A binder for this site had to cope with a mixed surface, where aromatic and aliphatic side chains lay among strand backbone groups and charged residues. Covering nonpolar atoms is generally favorable, but a polar group that loses its water needs a new partner. The target was an SOS response-associated peptidase family protein from Burkholderia gladioli, possibly a single domain of it, and the binder was a 65-residue minibinder. All structures and binding effects described here were computed predictions, and none should be taken as an experimental result.

Target sequence: MNARSETVGQKASFKDSWHACRFAIVPADVIYEPRYPPLPDLDGPDRDERVRKVLKDKSERWGIELASGAPCAVAGLWKPWPEPDGTVVYGFTMLTVNADGHPFLSQFHRHLEPDGTPNEKRGVVILLPEQYDDWLSCRDPEQARSFLSLLPAEAYRGHPAPRPPRRTKQEVAAPGPANDELF

Starting binder sequence: MKRRYKIISIEEDEDGNLYIYIEAEAGDIEKVVEEAIKKLRRDQRELIEEKGAELIIIIKLNKDR

Backbone model:
Amino acid sequence: MNARSETVGQKASFKDSWHACRFAIVPADVIYEPRYPPLPDLDGPDRDERVRKVLKDKSERWGIELASGAPCAVAGLWKPWPEPDGTVVYGFTMLTVNADGHPFLSQFHRHLEPDGTPNEKRGVVILLPEQYDDWLSCRDPEQARSFLSLLPAEAYRGHPAPRPPRRTKQEVAAPGPANDELF
Amino acid sequence: MKRRYKIISIEEDEDGNLYIYIEAEAGDIEKVVEEAIKKLRRDQRELIEEKGAELIIIIKLNKDR
């Protein structure tokens, strides 16, 4: 589950966590994203046909990691979720920022909505090791925004990572559109 | 010796994915992850290793944070 950092302080799901500074780190070895072919020029005649072709593009599953070899430490929020029986379960979200025009991250996810308008690109915020303690201990939401930026394109490394057949769940784990940015 | 981390919840969703919530003091995230994985029960480990379930670890600060 992802949350747009620009509006997370206003959305019901995690606004309390944001204002209470319930910051989290979600570590990953690799972040998997669908890569799409470059968007062609859509100007000129036959735009509707070119859009239809783009909407039929197939993605390739890619793995994203830091070029440095450091782990992908994704900035997130957590929240307690009390159950009626008195137990507490937890929720989390990963924070995203705009990635339009980012030289590396903009190649992931669909380029167009079904109606042919551009999709906004989003990227998760990956923290560097020197930021972990300051992020987790931050007690001011406005100061926390200073952590919420993308890395330069050269800090990322990507590779094709086709999904292993035996390791996927029995087709039960097909993600919804809102989660195609995650695993 | 004081622990540098504490697992506060291990949750499973309907697809069998596991979510480990960890309260940690400052420290090496990779070591915290490694130690948490060692604490999984055999049936939980089998979900990850044999059934293809995802393992998601969420690290937060301890105590009221």
């Amino acid at each position: 589950m992802n949350a747009r950092s620009e509006t997370v302080g206003q959305k019901a799901s995690f606004k309390d966590s944001w204002h209470a500074c319930r910051f989290a780190i979600v570590p990953a070895d690799v972040i998997y994203e669908p890569r799409y072919p470059p968007l062609p020029d859509l100007d000129g005649p036959d735009r509707d046909e070119r859009v239809r072709k783009v909407l039929k593009d197939k993605s390739e599953r890619w793995g994203i990691e830091l070029a440095s070899g450091a782990p992908c430490a994704v900035a997130g929020l957590w929240k307690p979720w009390p159950e009626p029986d008195g137990t507490v379960v937890y929720g989390f979200t990963m924070l995203t920022v705009n990635a339009d025009g980012h030289p590396f991250l903009s190649q992931f996810h669909r380029h167009l909505e079904p109606d042919g308008t551009p999709n906004e690109k989003r990227g998760v915020v990956i923290l560097l090791p020197e930021q972990y303690d300051d992020w987790l201990s931050c007690r001011d939401p406005e100061q926390a925004r200073s952590f919420l930026s993308l890395l330069p394109a050269e800090a990322y490394r990507g590779h094709p990572a086709p999904r292993p057949p035996r390791r996927t769940k029995q087709e039960v784990a097909a993600p919804g559109p809102a989660n195609d940015e995650l695993f | 010796m004081k622990r540098r981390y504490k697992i506060i919840s291990i949750e499973e969703d309907e697809d069998g994915n596991l979510y480990i919530y960890i309260e940690a003091e400052a420290g090496d995230i990779e070591k915290v992850v490694e130690e948490a994985i060692k604490k999984l029960r055999r049936d939980q480990r089998e979900l990850i290793e044999e059934k293809g379930a995802e393992l998601i670890i969420i690290i937060k600060l301890n105590k009221d944070r």

In the starting model, the binder's first two strands lay against target residues V89 to F92. Its third strand paired with the backbone of target I25 and also reached P27, W78, F92, L136 and S137, while its helix met target I25, P27, P71 and Y132. Each candidate was made from the best design so far and compared with it. Edits always refer to the binder.

Candidate 1 combined S9Y and D15E and scored far below the starting design. Binder S9, in the first strand, had rested against target Y90, while D15 sat in a loop with no consistent contact. The candidate could not be placed reliably on the target, so its new contacts were unknown. A tyrosine may have been too bulky for the serine's place, but the two edits were not separated.

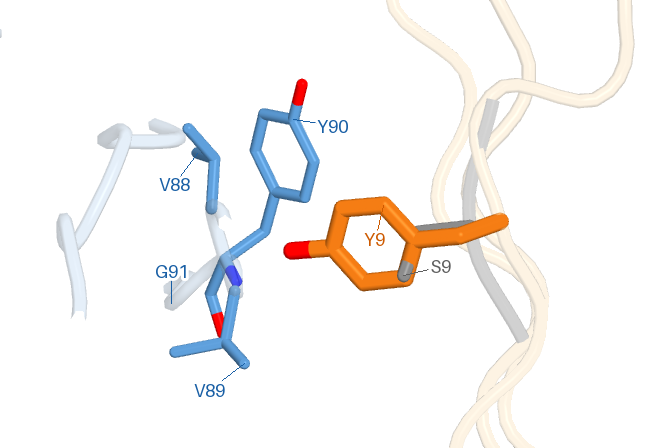
S9Y is overlaid on the earlier design's pose near target V89 and Y90, with the old side chain gray, the new one orange and target residues blue. Throughout, dashed lines are the polar contacts of just the one model drawn; the text goes by what most predictions agree on, which may be fewer bonds.

Candidate 2, with S9E and Y21F, was a poorer predicted binder. In the second strand, binder Y21 had covered target Y90, G91 and F92 and hydrogen-bonded to the backbone of Y90. Phenylalanine kept the packing but lacked the hydroxyl for that bond. Binder E9 reached target V89 and bonded to the Y90 backbone, while binder E11 lost its own bond there and the binder moved. The new bond apparently did not make up for those lost.

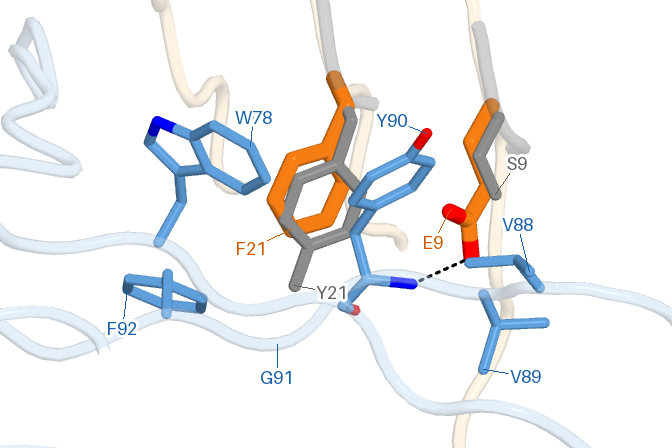
Y21F and S9E are shown with target V89, Y90, G91 and F92.

Y21H and E30D gave candidate 3 a large predicted loss. Histidine offered a smaller, more polar ring at the position facing target Y90 to F92, and aspartate shortened a helix side chain that had touched target P71. No dependable binding geometry emerged, so the loss could not be traced to either edit.

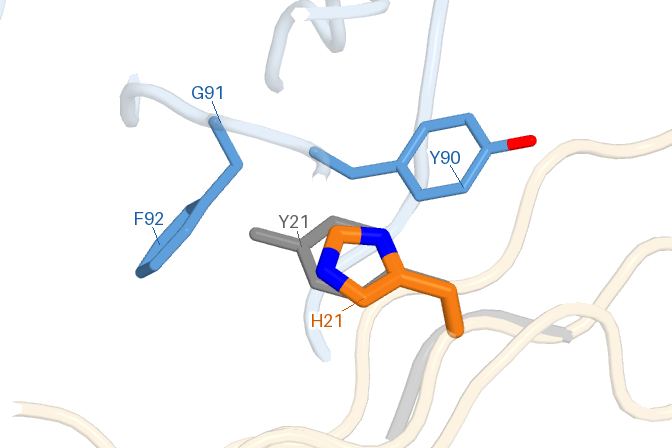
Y21H is overlaid on the earlier design's pose beside target Y90, G91 and F92.

Candidate 4 carried E30W and K51R, both in the helix, and scored above the starting design. Binder E30 had touched only target P71. With the binder slightly differently seated, W30 spread across target P27, P71, C72, A73 and Y132 and hydrogen-bonded to Y132. An indole offers a broad nonpolar face and an NH donor, which plausibly suited this proline- and tyrosine-lined patch better than a carboxylate. Position 51 made no lasting contact as lysine or arginine, so the tryptophan was the likelier cause, although it was not tested alone. Both edits were carried forward in the new best design so far.

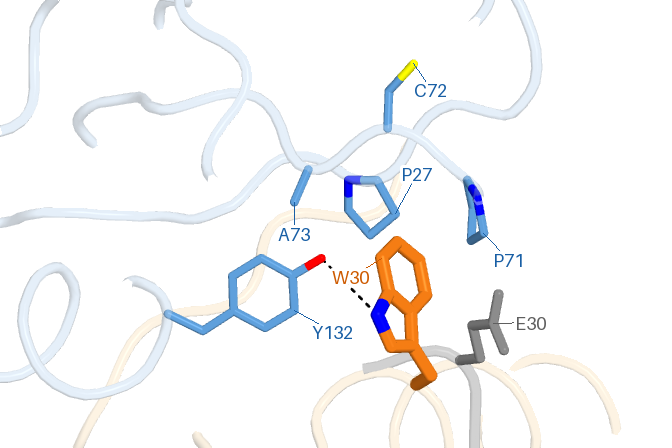
E30W is shown among target P27, P71, C72, A73 and Y132.

Candidate 5, with Y21A and R65Y, was a much poorer predicted binder than candidate 4. Alanine still touched target Y90 but gave up G91, F92 and the backbone hydrogen bond. The binder shifted, its K60 met target Y90, and its E11 lost the bond to that residue's backbone. At the binder's C terminus, arginine and tyrosine alike only grazed target R139, which made the missing ring at position 21 the more plausible explanation.

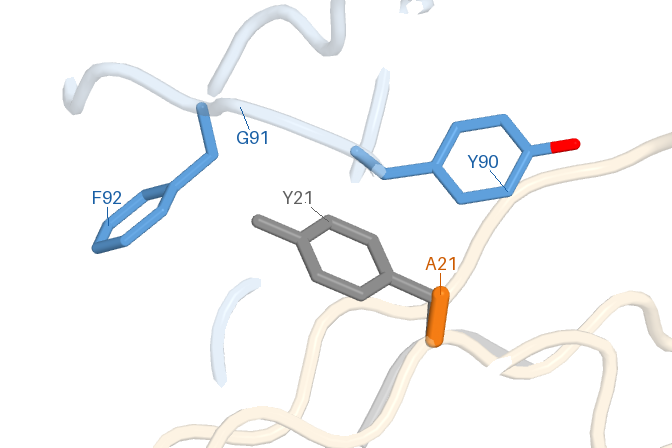
Y21A is shown facing target Y90, G91 and F92.

A large predicted loss followed I57V and I58D in candidate 6. These neighbors in the third strand had lain against target P27 and F92, respectively, and the model found no convincing placement for the edited binder. Aspartate would put a charge beside a phenyl ring and is also a poor strand former, though the shorter valine may have contributed too.

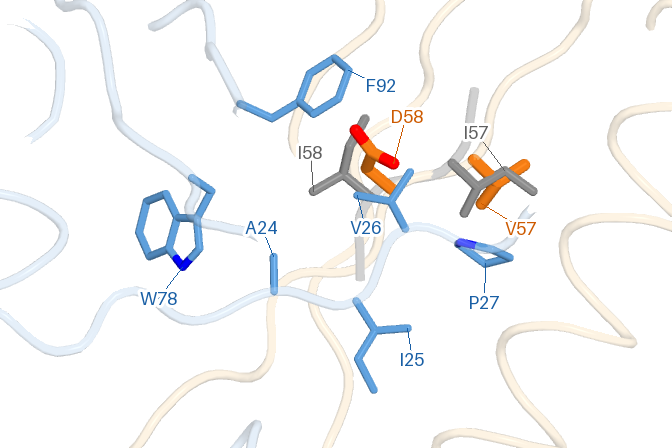
I58D and I57V are overlaid on the earlier design's pose near target I25, V26, P27 and F92.

Candidate 7 paired I59V with L61F, also in the third strand, and scored far below the best design so far. Binder V59 kept the backbone hydrogen bond to target I25 and the contact with P27, and binder F61 met target L136 and S137 as leucine had. The visible difference was that binder K63 came near target R139, bringing positive charges together. That repulsion or a poorer fit of the rigid ring may have mattered, but the contacts did little to explain so large a drop.

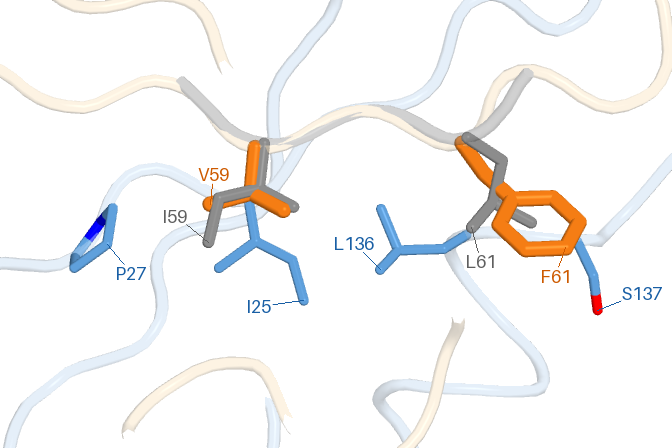
I59V and L61F are shown with target I25, P27, L136 and S137.

E11Q and K60D made candidate 8 a poorer predicted binder. In the first strand, glutamine kept the contact with target V89 and the bond to the Y90 backbone, and added packing against Y90. Binder K60 had lain against target W78, and D60 held that contact and added a hydrogen bond as the binder moved. Extra contacts therefore did not ensure a gain. Lysine's long aliphatic stem and positive charge may have suited the indole better than a short carboxylate, but this remained an inference.

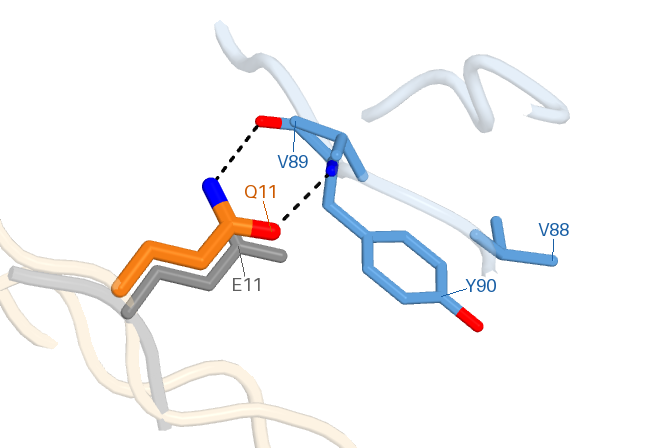
E11Q is shown beside target V88, V89 and Y90.

Candidate 9 introduced E11K and R65Y and scored about level with the best design so far, so neither edit was kept. Binder K11 lost both the contact with target V89 and the bond to Y90, and Y65 no longer brushed target R139. Unless the effects cancelled, these interactions were worth little. The result also pointed toward Y21A as the source of the loss in candidate 5, which shared R65Y.

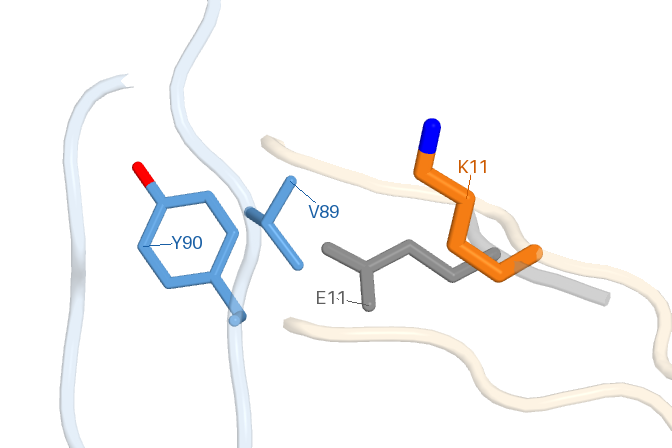
E11K is shown near target V89 and Y90.

With E11L and R65N, candidate 10 showed no clear predicted gain or loss. Leucine also gave up the contacts with target V89 and Y90, while asparagine stayed at the fringe of target R139. Binder position 11 had now accepted both a positive and a nonpolar side chain, suggesting that its hydrogen bond was dispensable. Candidate 4 remained the best design so far.

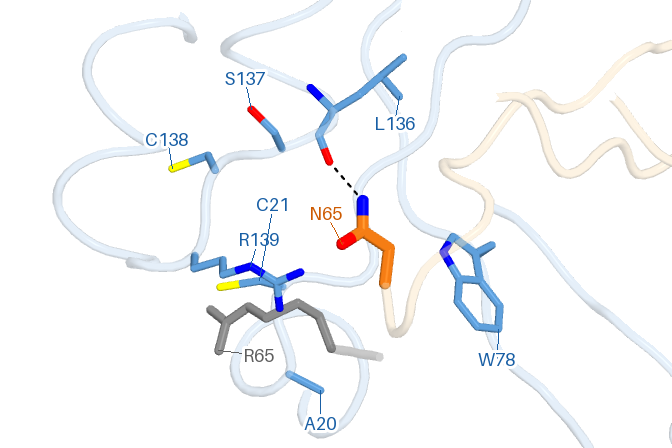
R65N is shown with target C21, W78 and L136 to R139.

Candidate 11, bearing Y21M and R65W, scored below the best design so far. Methionine touched target Y90 but neither reached G91 and F92 nor replaced the hydrogen bond, and binder E11 lost its bond as well. Binder W65 found no stable partner. Since position 65 had seemed tolerant, the likely lesson was that a flexible nonpolar chain could not substitute for the flat tyrosine ring.

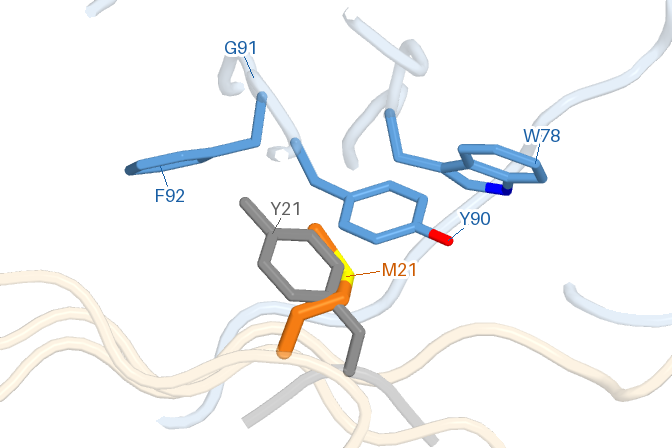
Y21M is shown with target W78, Y90, G91 and F92.

Y21H and D64N brought a predicted loss in candidate 12. Histidine covered target Y90 and G91 but missed F92 and the backbone bond, and the repositioned binder lost the contact between its E11 and target V89. Loop position 64 stayed clear of the target before and after. A smaller ring thus appeared to do only part of the tyrosine's job.

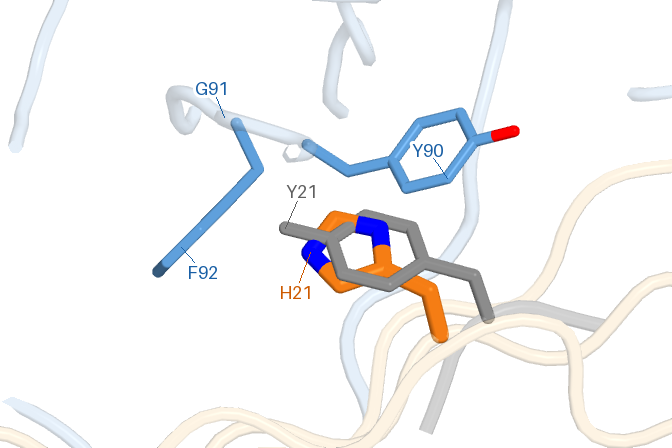
Y21H is shown against target Y90, G91 and F92.

Candidate 13 joined Y21V to I57V and was a much poorer predicted binder. Binder V57 still touched target P27, but V21 retained only its contact with Y90. The binder shifted, and both its S9 contact and its E11 bond with target Y90 disappeared. As with alanine, a small side chain at position 21 accompanied a large loss, although I57V could have shared the blame.

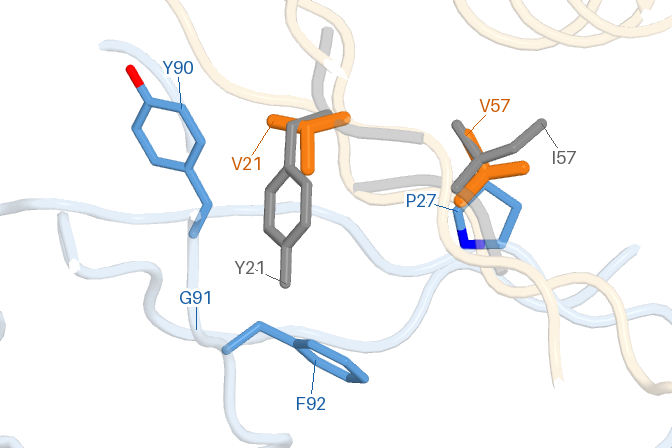
Y21V and I57V are shown with target P27, Y90, G91 and F92.

Y19R and L61K left candidate 14 scoring far below the best design so far. In the second strand, R19 still met target F92, and in the third, K61 still met target L136 and S137. The binder moved, bringing its A26 against target D133. Both edits placed a charge against largely nonpolar partners, so the cost of shedding water may have grown even though the neighbors stayed the same.

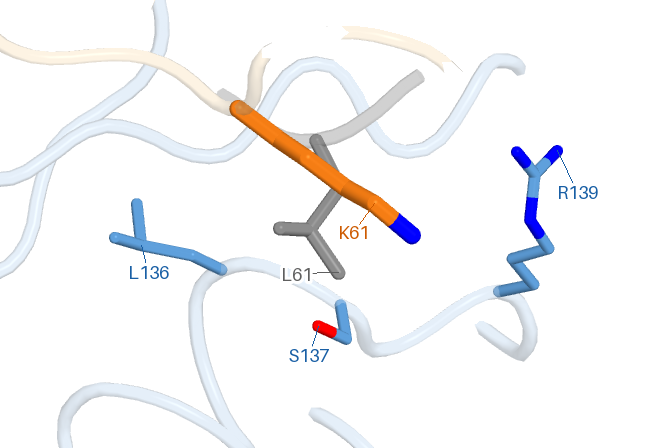
L61K is shown near target L136, S137 and R139.

Candidate 15 contained S9T and I57L and suffered a large predicted loss. The original residues had touched target Y90 and P27, respectively, but the edited binder had no trustworthy modelled position. Threonine adds a methyl group, and leucine moves the branch point away from the backbone and favors strands less than isoleucine. Either change might have disturbed a close fit, but no contacts were available to show which.

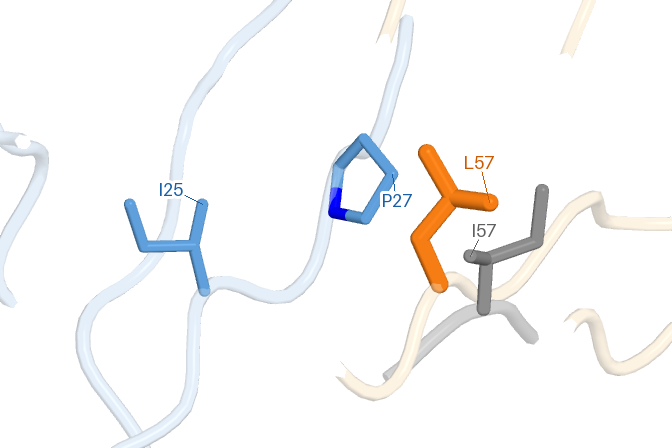
I57L is shown with target I25 and P27.

Candidate 16, with I29V and I59V, was a poorer predicted binder. At the start of the helix, V29 kept the contacts with target I25 and Y132. Binder V59 preserved the backbone bond to target I25 but no longer reached P27. Each edit removed a single carbon, and together they probably loosened the nonpolar packing.

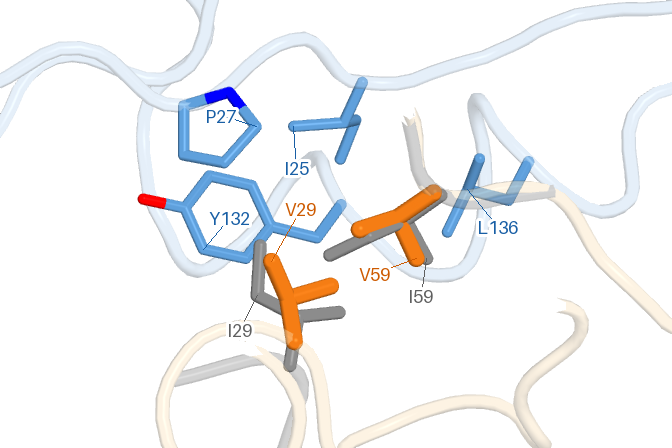
I59V and I29V are shown among target I25, P27, Y132 and L136.

A26K and Q44Y produced a predicted gain in candidate 17, and both were kept. In the loop before the helix, binder A26 had brushed target D133, whereas K26 only grazed target S137. Helix position 44 had no regular contact in either form. The clearer changes lay elsewhere as the binder resettled: the backbones of its D28 and I29 hydrogen-bonded to target D133, and I29 also packed against that residue. In exchange, binder I29 left target I25, and binder W30 left target P27 and P71. The gain may have come indirectly, from presenting backbone NH groups to the aspartate, and neither edit could be credited alone.

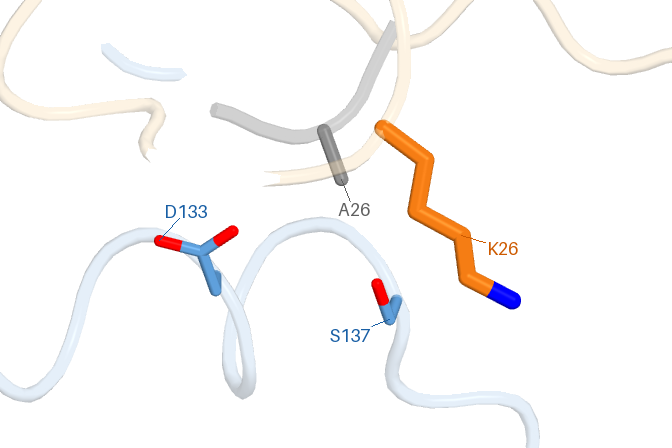
A26K is shown near target D133 and S137.

Candidate 17 was the best design overall. It carried A26K, E30W, Q44Y and K51R and scored far above the starting design, with a confidently predicted interface.

Final binder sequence: MKRRYKIISIEEDEDGNLYIYIEAEKGDIWKVVEEAIKKLRRDYRELIEERGAELIIIIKLNKDR

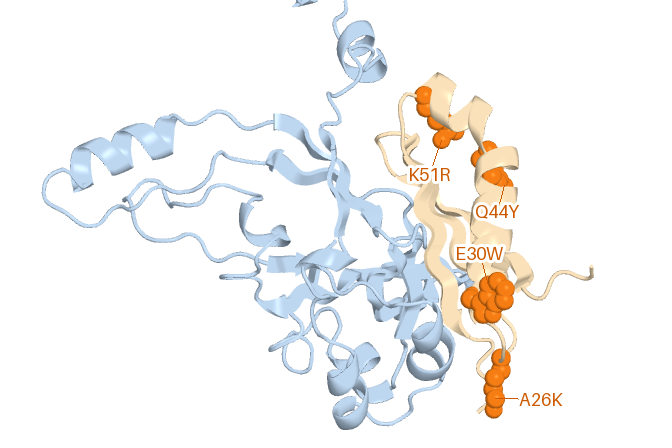
The final complex is shown with the target pale blue, the binder pale orange and the side chains that differ from the start as orange spheres.

Taken together, the predictions favored tyrosine at binder position 21, with its ring across target Y90 to F92 and its hydroxyl bonded to the Y90 backbone. Every candidate that replaced it scored lower, though each also carried another edit. They also favored keeping the third strand intact: isoleucines at 57, 58 and 59 against target I25, V26, P27 and F92, a backbone bond from 59 to I25, lysine at 60 beside W78, and leucine at 61 against L136 and S137. Serine at binder position 9 and tyrosine at 19 were best left in place on the available evidence.

Along the helix, the predictions favored isoleucine at binder position 29 and tryptophan at 30 against target Y132, with the backbone of binder residues 27 to 29 bonded to target D133. Binder positions 11 and 65 appeared tolerant. The changes to avoid were those that accompanied predicted losses: removing the tyrosine at 21, placing new charges against nonpolar target residues, and trimming or reshaping the aliphatic side chains at the center of the interface.